# Changes to a minibinder against an AbrB/MazE/SpoVT family protein

The target is an AbrB/MazE/SpoVT family DNA-binding domain-containing protein from Actinomycetota.

Target sequence: MLVKSTGVVRKIDELGRIVLPSELRRVFGIHEGDELEISVDGEHIILNKRHDVCLFCSSDEGLVQFKDRKVCGNCAADLGGVIPREVRLDETVGAAG

Starting binder sequence: GPPPDEVYARLEFIIANGKPSIRISFDAKGATRREKLRAMVRVLAAYLYGPDVPYPEDEWFDMLEAARENGSSVTIKSKQ

Folding the sequences together gives this model.
Amino acid sequence: MLVKSTGVVRKIDELGRIVLPSELRRVFGIHEGDELEISVDGEHIILNKRHDVCLFCSSDEGLVQFKDRKVCGNCAADLGGVIPREVRLDETVGAAG
Amino acid sequence: GPPPDEVYARLEFIIANGKPSIRISFDAKGATRREKLRAMVRVLAAYLYGPDVPYPEDEWFDMLEAARENGSSVTIKSKQ
Repeated sequence: MLVKSTGVVRKIDELGRIVLPSELRRVFGIHEGDELEISVDGEHIILNKRHDVCLFCSSDEGLVQFKDRKVCGNCAADLGGVIPREVRLDETVGAAG
Repeated sequence: GPPPDEVYARLEFIIANGKPSIRISFDAKGATRREKLRAMVRVLAAYLYGPDVPYPEDEWFDMLEAARENGSSVTIKSKQ
């Protein structure tokens, strides 16, 4: 079994402060603005990157932002095909030309 | 300086249910559950924000304690 050590141990000072190497965030792939899901499991905190999936089909590929959710390209294209016919005609008619 | 029996945090890179995850644990004999959670909140902030960036520690503690009791999670954005 070739599992190497996966942990980092750091001292917490008497004020409860800790210094962490910035390399830890780079190795895990965390960047500014990433949303992390955090839970408490017994005496552990589990932290993982929020897995973005399509709002409609749960695909995790080809996602675009829509408001505060993600939508895959296929679902976005499908949504574009259901545009109501009640949209104002001045957007579709340049007849006064 | 403090004696060698100091308190330590362990951060482990794990794969849980196919998701890359970090498990933070707190190795302190005799610490209460509240003291351990407070220490882990500080580790979390150092990791997500950095050691010199202010954050609302008491609010984070309360959110995570409630999440522990309810079996739920919270979402926090990284600042770095």

Every structure and effect on binding described here comes from computation, not from experiment.

1. The starting binder is the first reference, the best design so far. Its Ile24 packs against target Ile45 and shares a backbone hydrogen bond with it, while its Gln80 makes a backbone bond with target Glu32. What does I24F/Q80M do? Prediction: The modelled interaction gets weaker. The binder cannot be placed reliably, so contacts offer no explanation. A phenyl ring may crowd the paired strands, but neither change is tested alone.

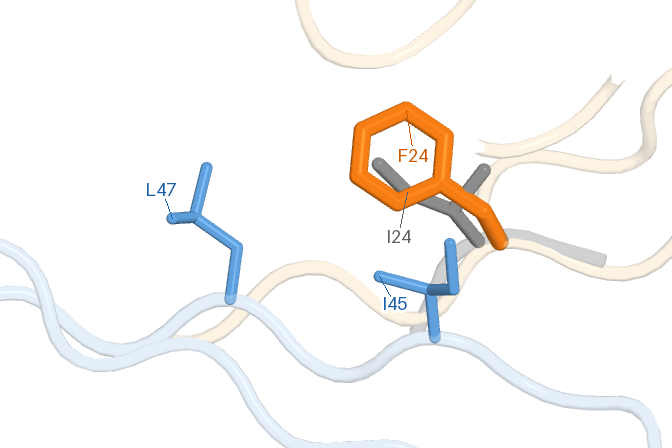
I24F beside target Ile45 and Leu47, with the old side chain in gray, the new one in orange and target residues in blue. In every panel, a dashed line is a polar contact in that particular model; some don't hold up in repeat predictions, and the text doesn't count them.

2. Phe26, on the binder's second strand, rests against target Ile12. How does F26D fare? Prediction: This change is predicted to be harmful. No dependable bound arrangement emerges. A likely reason is that aspartate brings a charge to a nonpolar spot, where shedding water is costly.

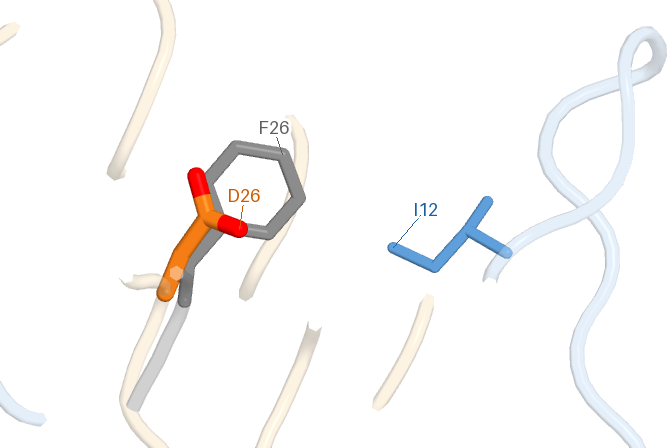
F26D with target Ile12.

3. On the binder's first strand, Ala9 and Leu11 make backbone bonds with target Arg10 and Val8 and touch target Ile12 and Leu20, respectively. What follows from A9G/L11P? Prediction: Predicted binding is reduced, and the binder's position becomes uncertain. Glycine adds flexibility and proline lacks a backbone amide hydrogen, so either could undermine strand pairing.

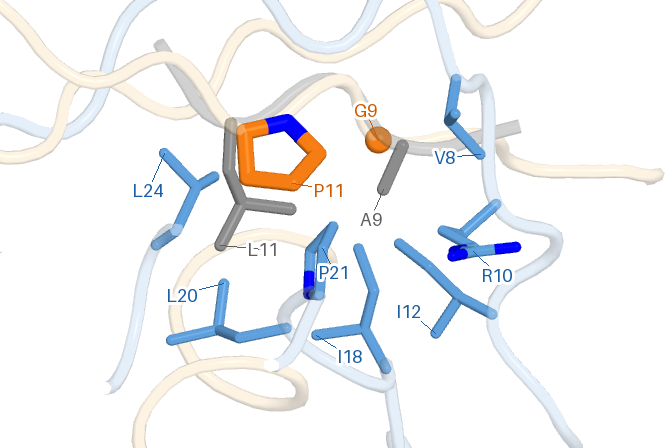
A9G/L11P among target residues including Val8, Arg10, Ile12 and Leu20.

4. Ala39, in the binder's first helix, only grazes target Ile12. What is the effect of A39K? Prediction: The change is predicted to be harmless, and the reference stays. Lysine finds no lasting partner on the target, perhaps because its charged tip favors water over the nonpolar isoleucine.

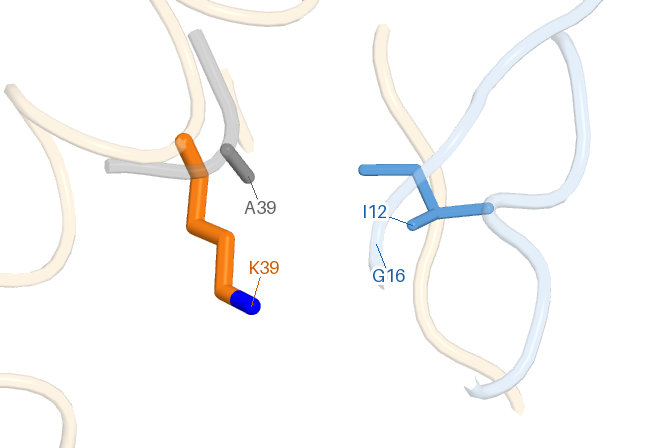
A39K with target Ile12 and Gly16.

5. Binder Phe13, on the first strand, pairs its backbone with target Thr6 and lies against target Thr6, Leu24, Val27 and Phe28. Binder Val74, on the third strand, pairs with target Ile38. How does F13I/V74A compare? Prediction: The design is predicted to bind more weakly. With no trustworthy model of the complex, the cause is open: losing the ring may reduce nonpolar packing, or alanine may support the strand less well.

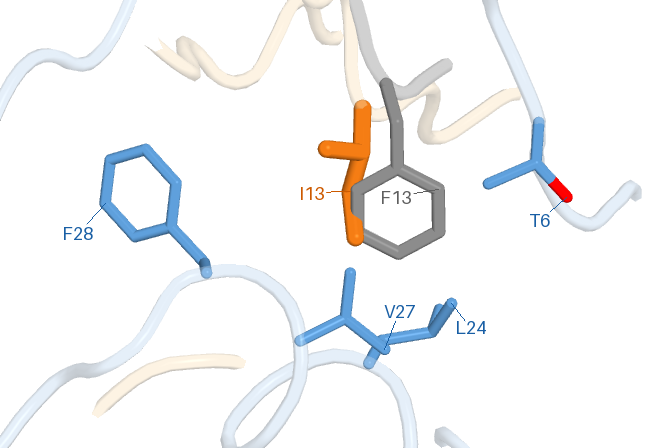
F13I with target Thr6, Leu24, Val27 and Phe28.

6. Binder Phe26 still lies against target Ile12. What does F26V do? Prediction: Predicted binding is improved, and this design becomes the reference. Valine only brushes target Ile12. Binder Leu11 gains packing with target Val8, while binder Ile24 loses its packing with target Ile45. Taken with F26D, this suggests that the site suits a compact side chain provided it is nonpolar.

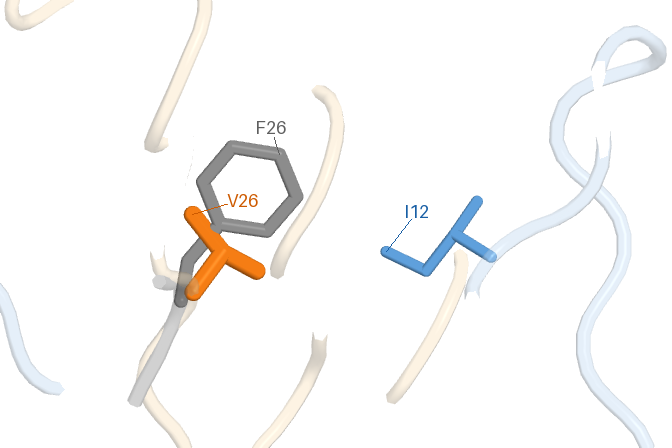
F26V with target Ile12.

7. Binder loop residue Val7 touches target Ile12 and bonds to its backbone, and Leu64, in the binder's second helix, covers target Ile38 and Val40. What happens with V7I/L64P? Prediction: The modelled interaction gets much weaker. Ile7 keeps only the backbone bond, Pro64 has no stable target contact, and packing shifts along the binder's first strand. Proline plausibly distorts the helix and uncovers a nonpolar patch, though the two changes are not separated.

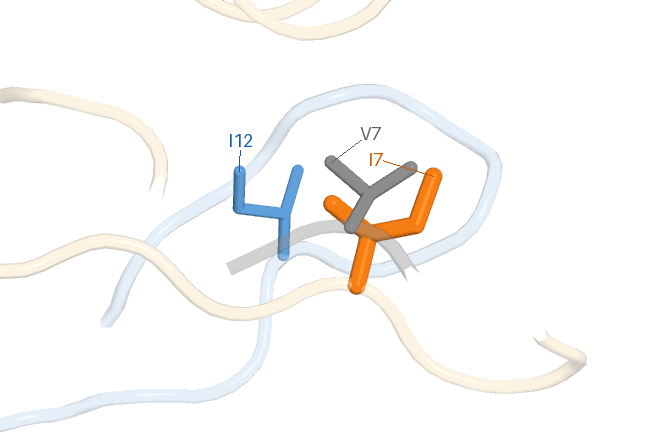
V7I with target Ile12.

8. Binder Leu11 bonds to the backbone of target Val8 and packs against target Val8 and Leu20. How does L11I fare? Prediction: Predicted binding is essentially unchanged, so the reference stays. Isoleucine makes the same contacts, as seems reasonable for a nonpolar side chain of equal size.

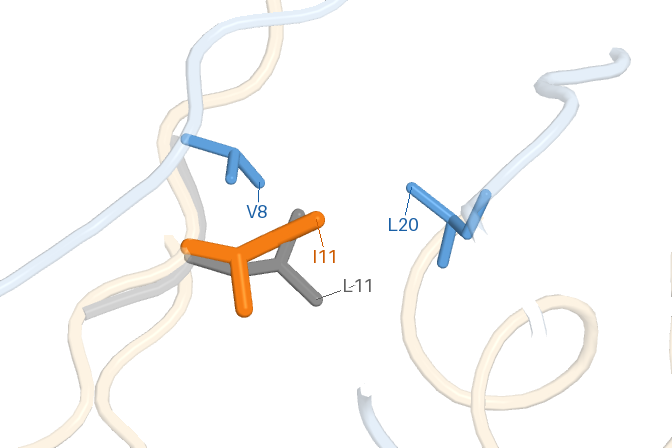
L11I with target Val8 and Leu20.

9. Binder Leu11 has those same partners, and Ile15, further along the strand, makes a backbone bond with target Lys4. What about L11I/I15E? Prediction: The pair is predicted to be helpful, and both changes enter the reference. Ile11 preserves the old contacts, Glu15 holds none steadily, and binder Pro20 loses its packing with target Phe28. Since L11I alone is neutral, the gain probably depends on I15E, but the contacts do not explain it.

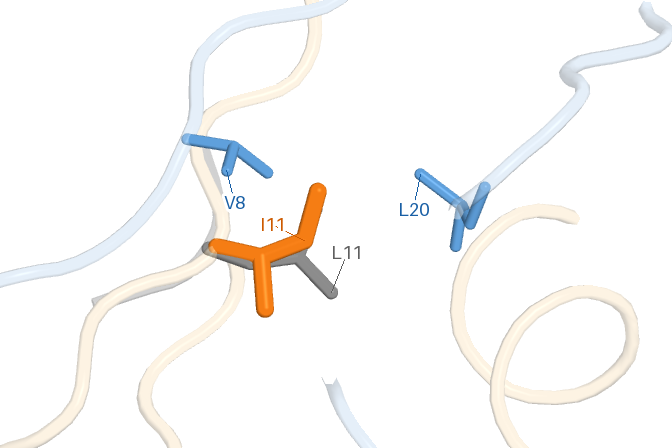
L11I beside target Val8 and Leu20.

10. Tyr47, in the binder's first helix, sits among target Leu20, Leu24, Arg25, Ile30 and Leu47, with hydrogen bonds to the Leu24 backbone and to Arg25. Binder Leu48 lightly touches target Arg25, Ile30, Leu36 and Leu47. What does Y47Q/L48W do? Prediction: The predicted effect is strongly negative. Gln47 retains only target Leu20 and Arg25, while Trp48 presses against target Ile30, Leu36 and Leu47. Binder Glu6 also loses its salt bridge to target Lys11. The tryptophan may fail to make up for a ring missing from a largely nonpolar pocket, or may itself be too bulky.

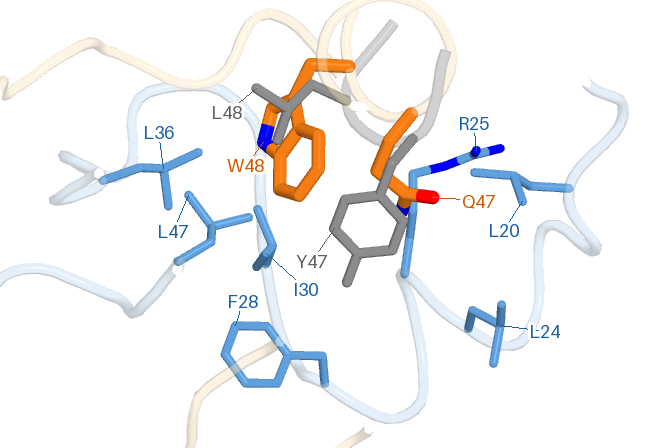
Y47Q/L48W among target residues including Leu20, Leu24, Arg25, Ile30, Leu36 and Leu47.

11. Met40, in the same binder helix, lies along target Glu43, His44 and Ile45. How does M40Q compare? Prediction: The predicted effect is neutral, and the change is not kept. Glutamine still touches target Ile45 and hydrogen-bonds to the backbone of target Glu43, which may offset the lost packing.

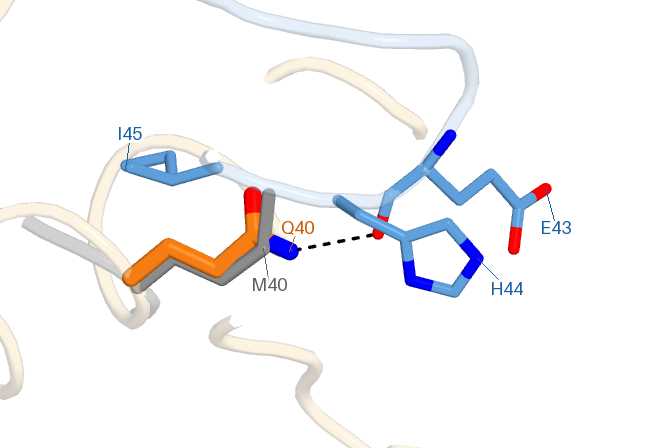
M40Q with target Glu43, His44 and Ile45.

12. Binder loop residue Glu6 leans on target Lys11 and forms a salt bridge with it. What follows from E6R? Prediction: The charge reversal is predicted to be harmless, and the reference stays. Arg6 has no persistent target contact, while binder Thr75 and Ile76 gain packing with target Glu35 and Leu36. The salt bridge may be worth little, or those gains may balance its loss.

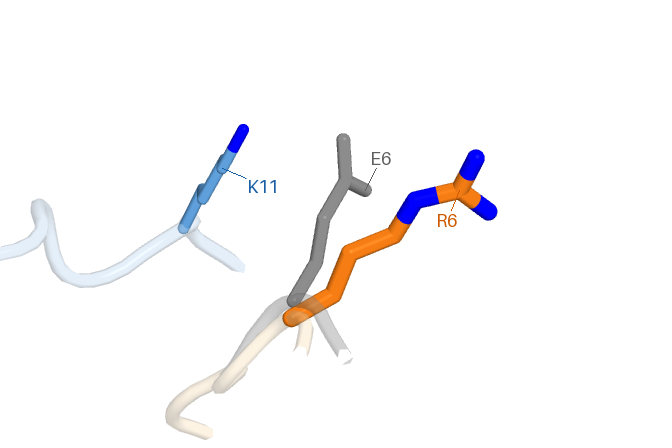
E6R with target Lys11.

13. Binder Ala39 now has no regular target partner, while binder Tyr47 occupies the pocket of target Leu20, Leu24, Arg25, Ile30 and Leu47. What does A39Y/Y47F do? Prediction: The design is predicted to bind more tightly and becomes the reference. Tyr39 reaches target Ile12. Phe47 keeps the pocket contacts, giving up the hydrogen bond to the target's Leu24 backbone. Binder Ile24, Arg42 and Leu48 gain packing with target Ile45, Gly16 and Leu47, respectively. Broader nonpolar coverage is a plausible cause, though neither change can be credited alone.

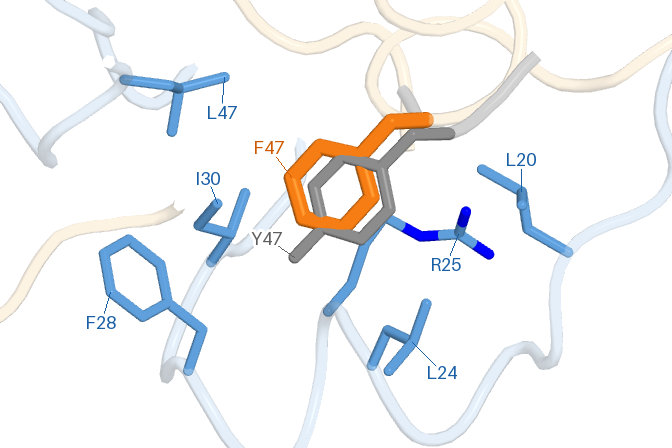
Y47F with target Leu20, Leu24, Arg25, Phe28, Ile30 and Leu47.

14. Lys19, on the binder's second strand, touches target His51. Binder loop residue Ser73 touches target Glu37 and Ser39 and hydrogen-bonds to the glutamate. How does K19R/S73A fare? Prediction: The modelled interaction stays about as strong, and neither change is kept. Arg19 adds a salt bridge to target Glu37 and a hydrogen bond to target His51, while Ala73 merely skims target Ile38 and Ser39. The polar gains and losses may cancel.

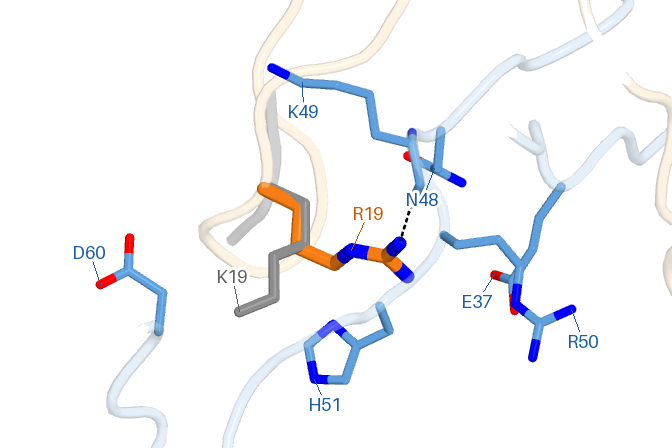
K19R among target residues including Glu37, Asn48 and His51.

15. With binder Lys19 still against target His51, what is the effect of K19T? Prediction: Predicted binding is about unchanged, and the reference stays. Threonine touches target Asn48 instead, and binder Thr75 loses a hydrogen bond to target Arg50. A long, positive side chain seems unnecessary here.

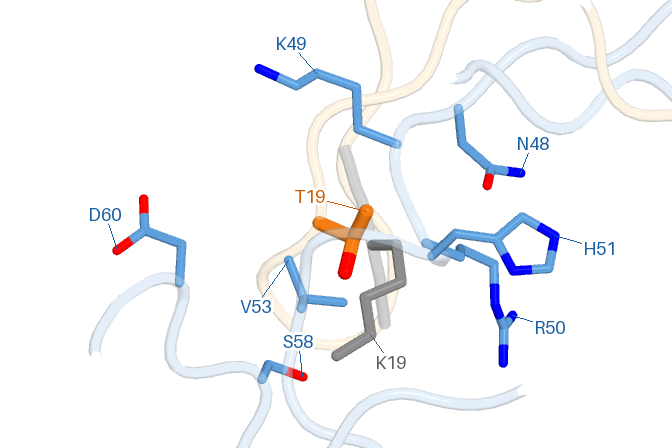
K19T among target residues including Asn48, Arg50 and His51.

16. Lys36, in the binder's first helix, forms a salt bridge with target Glu43. What happens with K36A? Prediction: The predicted effect is neutral, leaving the reference in place. Alanine makes no lasting target contact. The bridge probably adds little, as is common when water competes for both charges.

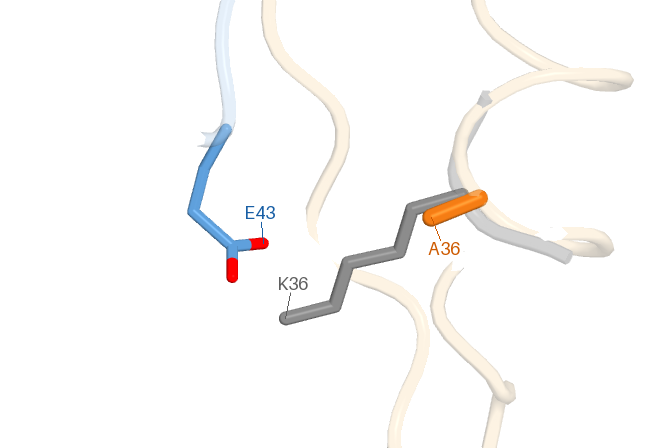
K36A with target Glu43.

17. In that same binder helix, Arg33 is in faint contact with target Glu43, and Leu48 nestles against target Leu36 and Leu47. How does R33Y/L48F compare? Prediction: The pair is predicted to be harmful. Tyr33 only grazes target Val40, Gly42 and Glu43, and Phe48 keeps just target Leu36. Binder Phe47 loses its packing with target Arg25, Ile30 and Leu47. A second ring may push its neighbor out of position, although R33Y could also contribute.

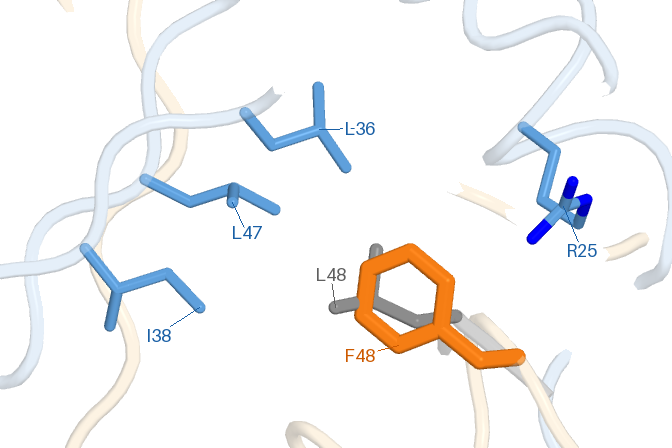
L48F with target Arg25, Leu36, Ile38 and Leu47.

The best overall is design 13, which carries L11I/I15E/F26V/A39Y/Y47F. It is predicted to bind far more tightly than the starting binder, and its interface is modelled with confidence.

Final binder sequence: GPPPDEVYARIEFIEANGKPSIRISVDAKGATRREKLRYMVRVLAAFLYGPDVPYPEDEWFDMLEAARENGSSVTIKSKQ

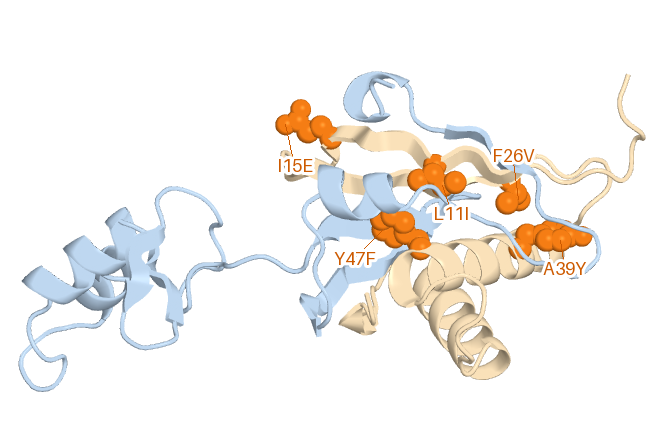
The whole final complex, with the target in pale blue, the binder in pale orange and the side chains that differ from the start as orange spheres.

The predictions favor a binder that pairs strands with this target and covers its nonpolar side chains. Backbone hydrogen bonds join binder positions 7, 9 and 11 to target Ile12, Arg10 and Val8, binder positions 22 and 24 to target Leu47 and Ile45, and binder positions 74, 76 and 78 to the target stretch from Gly33 to Ile38.

On this frame, the favored binder side chains are leucine or isoleucine at 11, a compact nonpolar residue at 26, and an aromatic ring at 47, apparently with no need for a hydroxyl, next to leucine at 48. Binder Phe13, Ile22, Ile24, Tyr39 and Leu64 supply further nonpolar packing, though their individual contributions are not isolated. Glutamate appears favorable at binder position 15 without a steady contact. Binder positions 6, 19, 36, 40 and 73 tolerate the changes tried, so single salt bridges seem to matter little.

The predictions argue against aspartate at binder position 26. Less certainly, because these changes come in pairs, they also disfavor proline in the binder's contacting strands and helices, glycine in its first strand, loss of the ring at 13 or 47, and bulky aromatics at 24 or 48.